Biochemist: The target is the chaperone NapD from Turicimonas, possibly just one domain of it. Where does our 87-residue minibinder sit?

Target: MNYSGLLVACKPGCFSQALEAVSAISGAEVHQKQEEASRFIVVVEAPSVTEETEIFKSISALDSVMDVSLLVHHFEESAEINPLDNFEKLTQ

Starting binder: MPEWLKEFMRSFHSAFQRAKELAAREATSEEEREELLKLAVSAELYILRRALRRNGADPEEIEAFERAFEQALESGGYDELFRFLLS

In silico complex, binder last:
Amino acid sequence: MNYSGLLVACKPGCFSQALEAVSAISGAEVHQKQEEASRFIVVVEAPSVTEETEIFKSISALDSVMDVSLLVHHFEESAEINPLDNFEKLTQ
Amino acid sequence: MPEWLKEFMRSFHSAFQRAKELAAREATSEEEREELLKLAVSAELYILRRALRRNGADPEEIEAFERAFEQALESGGYDELFRFLLS
């Protein structure tokens, strides 16, 4: 599973439109909103870099969105080994 | 610490350094720079919480990690926190 944190800057007057559009994208979740600055944070969760990139492109292509900046990116593609088993050991 | 979590925390630390650079370039004031950095840390904490839950973390452990990062955000002690977690 891969994760990205994106800073989305909205076009003037398009804050509500951008929020609604992004909220409809599977794998994207609005996290923090700054209406006064017309921007918000989106967390993208996807099982592959390809799917993550497609979501990024979909957000960038919205008519209501002026710019998208990548703030954070985490790779977990090698996490198909049993992470629940390892994590349980951590909790002891 | 499990190796997958150490790798996640190293990536997290690298992302934090990139967020500092972005905030320094994008901000027009010291106040805006701090706001951008807080937004980036908030996103990182949210991602960490989701990753911990996906891997079956106990809710108390998740809350403890969140408190440690929030405290570091207020005090500026991120480097010490990352040194502890990655040691």
């Amino acid at each position: 599973m891969n994760y990205s944190g994106l800073l989305v800057a909205c076009k003037p007057g398009c804050f509500s439109q951008a929020l609604e559009a992004v909220s409809a994208i599977s794998g994207a979740e609005v996290h923090q909103k700054q209406e006064e600055a017309s921007r918000f944070i989106v967390v993208v969760e996807a099982p592959s870099v390809t799917e993550e990139t497609e979501i990024f492109k979909s957000i960038s292509a919205l008519d209501s969105v002026m710019d998208v900046s990548l703030l954070v990116h985490h790779f977990e593609e090698s996490a198909e080994i049993n992470p629940l088993d390892n994590f349980e050991k951590l909790t002891q | 610490m499990p190796e997958w979590l150490k790798e996640f925390m190293r990536s997290f630390h690298s992302a934090f350094q990139r967020a500092k650079e972005l905030a320094a370039r994008e901000a027009t004031s010291e106040e805006e720079r701090e706001e951008l950095l807080k937004l980036a840390v908030s996103a990182e904490l949210y991602i960490l919480r989701r990753a911990l839950r996906r891997n079956g973390a106990d809710p108390e452990e998740i809350e403890a990690f969140e408190r440690a990062f929030e405290q570091a955000l207020e005090s500026g002690g991120y480097d010490e926190l990352f040194r502890f977690l990655l040691s």

Structural biologist: Two of its helices lie against the target's strands and nearby loops. Every structure and outcome here is a computational prediction, not an assay result.

Biochemist: Each trial alters the working design, the best so far. Binder I47, in helix 2, rests against target Y3 and H74. How does I47V rate?

Structural biologist: Harmful, most likely. No reliable pose emerges; valine may be too short to reach those rings.

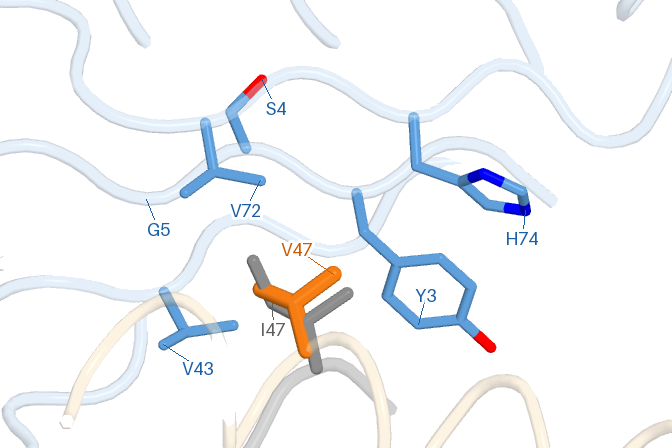
I47V near target Y3 and H74, with the old side chain gray, the new orange and target residues blue. Each close-up shows one of several predicted models, with close polar atoms joined by dashes; the text goes by what most predictions agree on, which may be fewer bonds.

Biochemist: Binder L36, also in helix 2, touches target R39. What would you expect from L36G?

Structural biologist: Weaker binding, probably. The pose is uncertain, but glycine removes the side chain and may destabilize the helix.

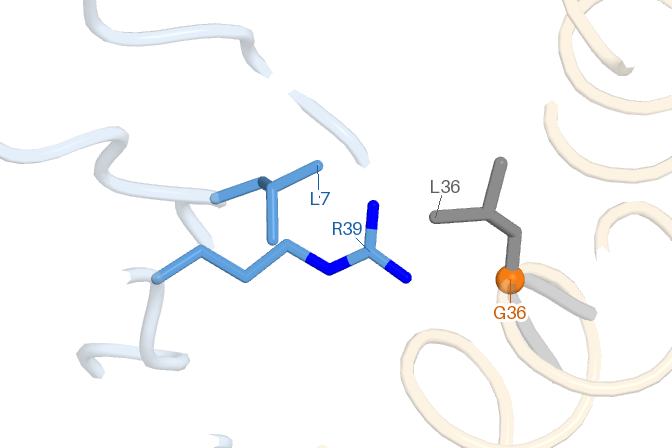
L36G laid onto the earlier pose, near target L7 and R39.

Biochemist: Is S42A+E44G+N55K harmful or helpful? In helix 2, S42 hydrogen-bonds to target H31 and Q32, E44 touches target V72, and N55 has no steady partner.

Structural biologist: Harmful, by prediction, with no dependable pose. Lost contacts or another helical glycine could be responsible.

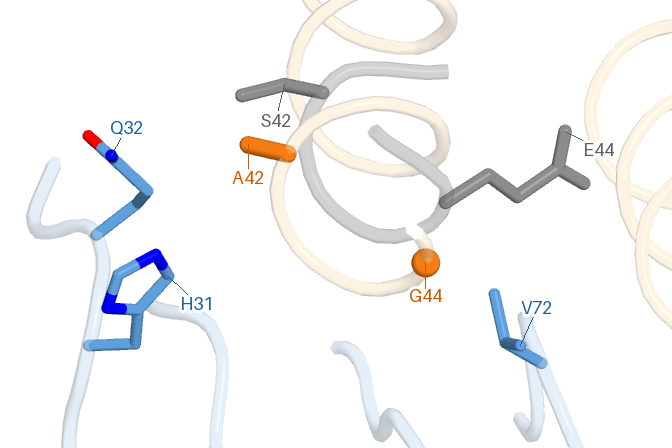
S42A+E44G near target H31, Q32 and V72.

Biochemist: Say what L36F+I47A does, replacing the leucine by target R39 and the isoleucine by target Y3 and H74.

Structural biologist: It likely loosens the interaction, and the pose is unresolved. Shortening binder 47 is again suspect, though phenylalanine may contribute. We keep the starting design.

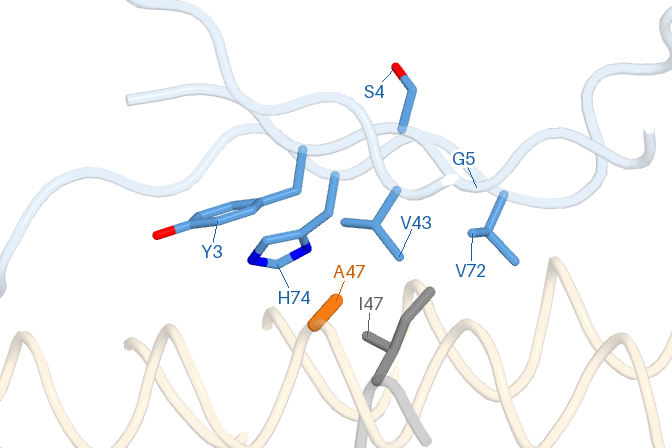
I47A near target Y3, V43 and H74.

Biochemist: Rate E7R+S42I+A51I. Binder E7 has no steady contact, S42 bonds to target H31 and Q32, and A51 grazes target Y3 and E76.

Structural biologist: Beneficial, most likely, so this becomes the working design. R7 stays unengaged, I42 meets target Q32 and I41, and I51 meets target Y3. Added nonpolar packing may outweigh losing serine's hydrogen bonds and binder E32's salt bridge to target R39, but no single change can take the credit.

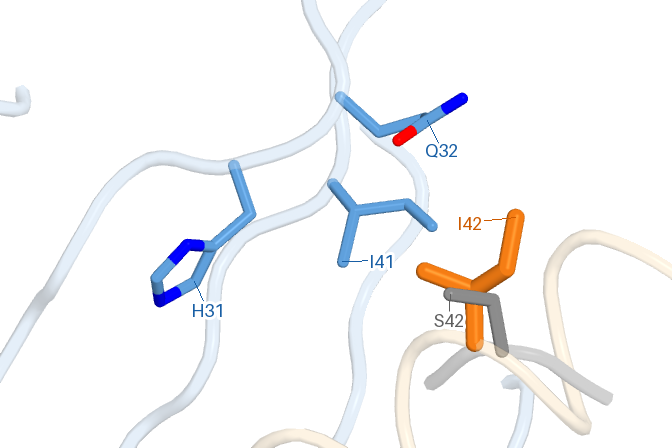
S42I near target H31, Q32 and I41.

Biochemist: Binder F8, in helix 1, now leans on target E76. What should F8V bring?

Structural biologist: Stronger binding, probably, and it carries forward. Valine contacts target H74 instead; the smaller side chain may fit more comfortably.

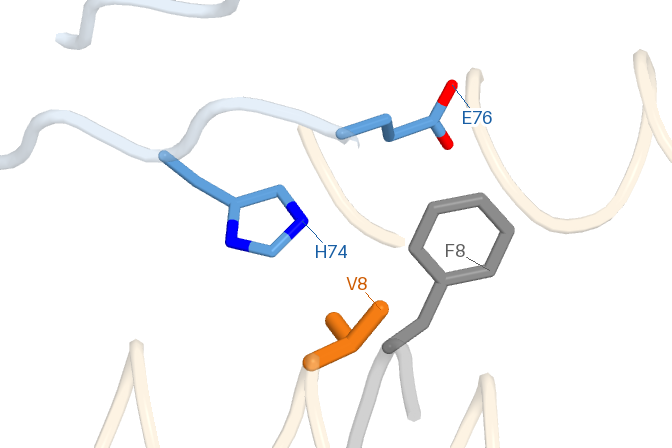
F8V near target H74 and E76.

Biochemist: Does F12Y+R18S+Y46L help or harm? Binder F12 touches target H74, R18 brushes target H73, and Y46 lies against target H31.

Structural biologist: Neither; it is predicted to be roughly neutral and isn't kept. Y12 touches target V72 and hydrogen-bonds to H74, L46 meets target H31 and V43, and S18 has no steady partner. Binder S11 loses its bond to target H74, so gains and losses may cancel.

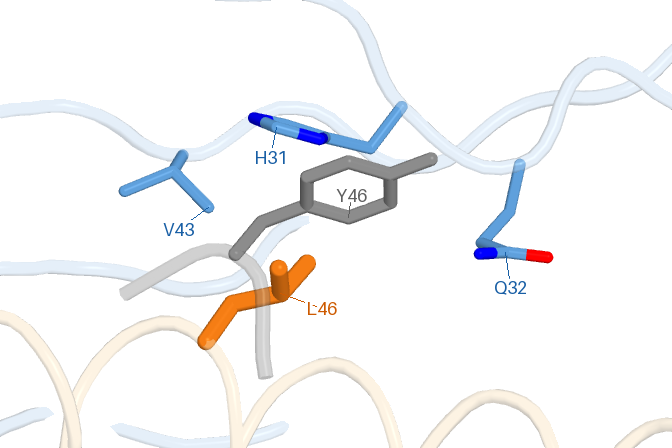
Y46L near target H31, Q32 and V43.

Biochemist: Binder E35 forms a salt bridge with target R39. What does E35D do?

Structural biologist: Nothing notable; the modelled interaction holds, and E35 stays. The shorter aspartate hardly reaches R39, suggesting this bridge adds little.

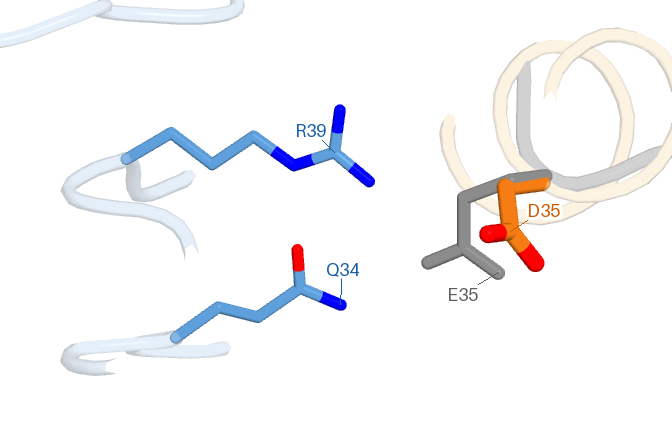
E35D near target Q34 and R39.

Biochemist: Rate F12Y alone, at the phenylalanine against target H74.

Structural biologist: Very harmful, most likely. Tyrosine still touches H74, but binder S11 stops packing there. That hardly explains so large a drop; the companion changes apparently compensate in the earlier combination.

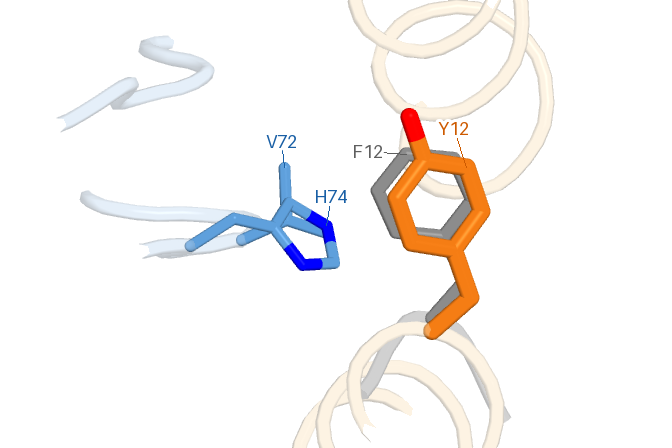
F12Y near target V72 and H74.

Biochemist: Binder R54, in helix 2, hydrogen-bonds to target Y3 and pairs with target E76. What would you expect from R54W?

Structural biologist: Much weaker binding, likely. Tryptophan finds no lasting contact, presumably lacking the charge and flexible reach those partners need.

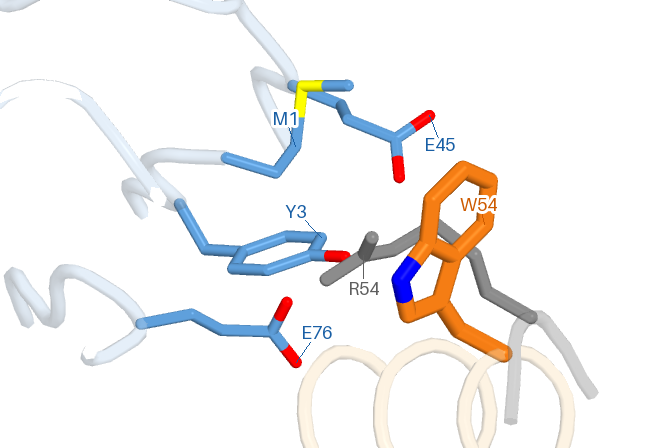
R54W near target M1, Y3 and E76.

Biochemist: Neither binder E3 nor K38 steadily touches the target. Is E3R+K38R harmful or helpful?

Structural biologist: Helpful, as computed, and both carry forward. R3 remains unengaged, while R38 skims target Q32 and Q34. Elsewhere, binder R54 gains target M1 and binder E35 loses its bridge. These contacts offer no clear explanation.

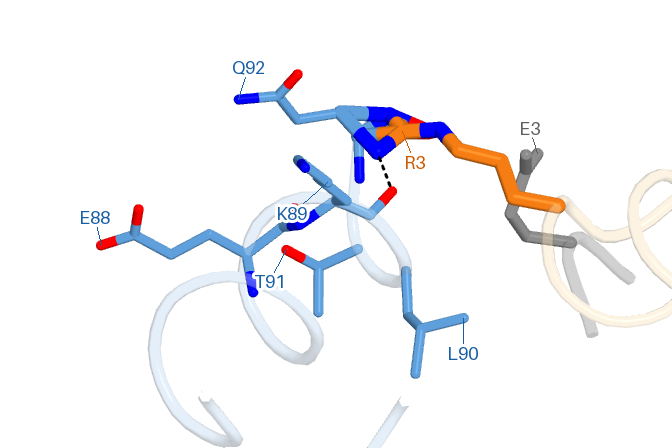
E3R with target residues E88 through Q92.

Biochemist: Binder L36 now only grazes target L7 and R39. Say what L36W does.

Structural biologist: It tightens the predicted interaction and joins the working design. Tryptophan lies on target S69 and L71, binder L39 also reaches L71, and binder E35's bridge returns. The broad ring probably covers strand surface that leucine cannot.

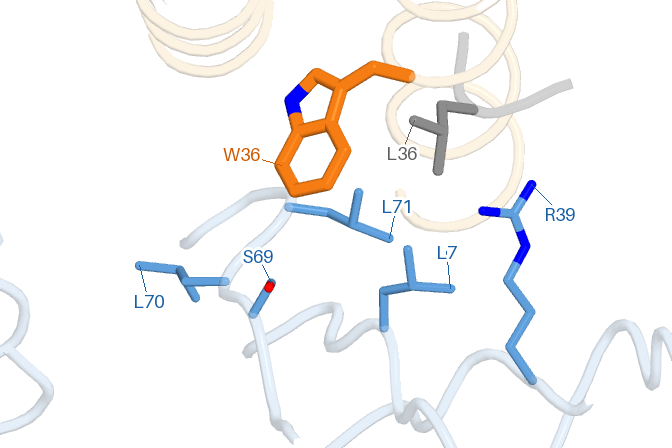
L36W near target L7, R39, S69 and L71.

Biochemist: Rate A15N+L39A+A40R. Binder A15 touches target V72, L39 nestles among target L7, I41 and L71, and A40 brushes target L71 and V72.

Structural biologist: Very harmful, most likely. N15 and R40 both hydrogen-bond to target L71's backbone, but A39 retains only L71, the pose shifts, and binder R54 loses its bond to target Y3. Lost hydrophobic packing, crowding at the former alanines, or both could be responsible.

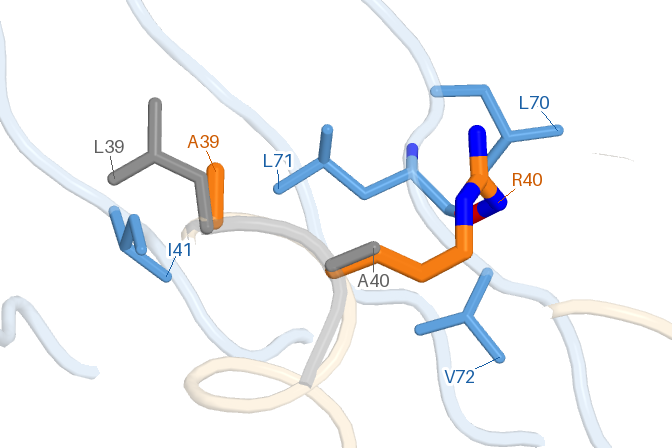
L39A+A40R near target I41, L71 and V72, with the old binder laid onto the new pose.

Biochemist: What would you expect from F12T+Y46H+I51Y? Binder F12 touches target H74, Y46 touches target H31 and bonds to Q32, and I51 meets target Y3.

Structural biologist: Stronger binding, probably; all three are kept. H46 retains target H31, and Y51 spans target Y3 and F75. Binder T12 and S11 make backbone hydrogen bonds with target H74, while binder V8 moves onto F75. Together they may secure that stretch from both helices.

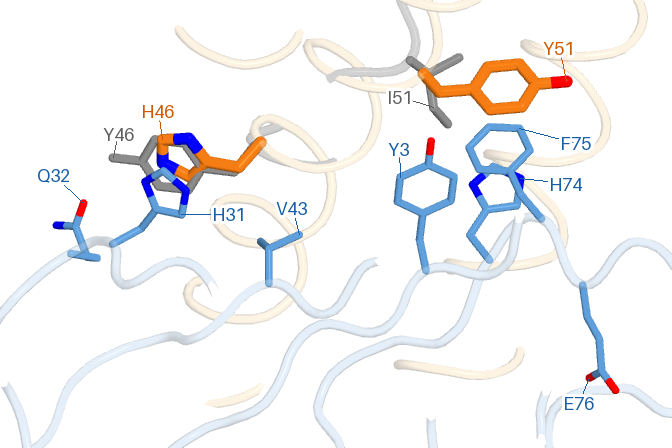
Y46H+I51Y near target Y3, H31 and F75.

Biochemist: Does Y51I help or harm, reverting just that tyrosine on target Y3 and F75?

Structural biologist: It is predicted to harm. Isoleucine touches target Y3, H74 and E76 but misses F75. Binder V8 also loses F75, and both new backbone bonds disappear, suggesting that tyrosine supports the whole arrangement.

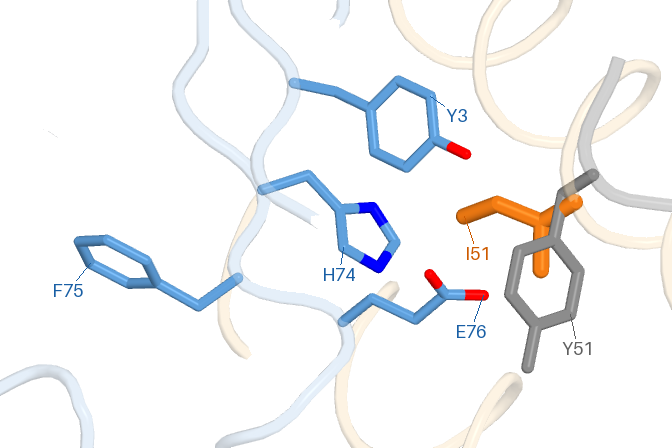
Y51I near target Y3, H74, F75 and E76.

Biochemist: Say what L22M+E44I+Y51V does. Binder L22 touches target L70, E44 hydrogen-bonds to target H74, and Y51 spans target Y3 and F75.

Structural biologist: It loosens the modelled interaction. M22 keeps target L70, I44 meets target V72 instead of H74, and V51 touches target Y3 and E76. Losing F75 again looks costly, though lost hydrogen bonds to H74 may matter too.

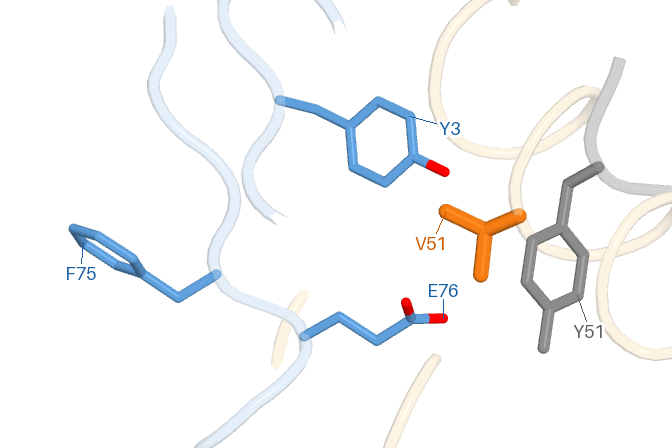
Y51V near target Y3, F75 and E76.

Biochemist: Which design comes out best?

Structural biologist: The one carrying E3R+E7R+F8V+F12T+L36W+K38R+S42I+Y46H+A51Y. It is predicted to bind far better than the start, with a confidently modelled interface.

Final binder: MPRWLKRVMRSTHSAFQRAKELAAREATSEEEREEWLRLAVIAELHILRRYLRRNGADPEEIEAFERAFEQALESGGYDELFRFLLS

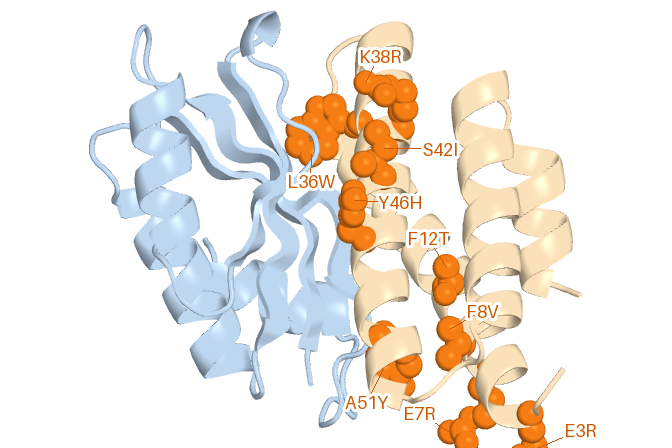
The final complex, with the target pale blue, the binder pale orange and side chains that differ from the start as orange spheres.

Biochemist: What does this target want from a binder?

Structural biologist: The predictions favor a largely hydrophobic helix 2: tryptophan at 36 and leucine at 39 around target L71, isoleucine at 42 against target I41, and isoleucine at 47 and tyrosine at 51 on target Y3 and F75. On helix 1, they favor compact V8, S11 and T12 beside target H74 and F75. Single changes support the choices at binder 8, 36, 47 and 51, and arginine over tryptophan at 54; the rest rely on combined changes or contacts alone, as do binder R50's salt bridges to target E29 and E45.

They disfavor shortening binder 47, replacing the ring at 51 with a branched side chain, and introducing tyrosine alone at 12. Less certainly, they argue against glycine in helix 2, and against trimming 39 while enlarging 15 and 40.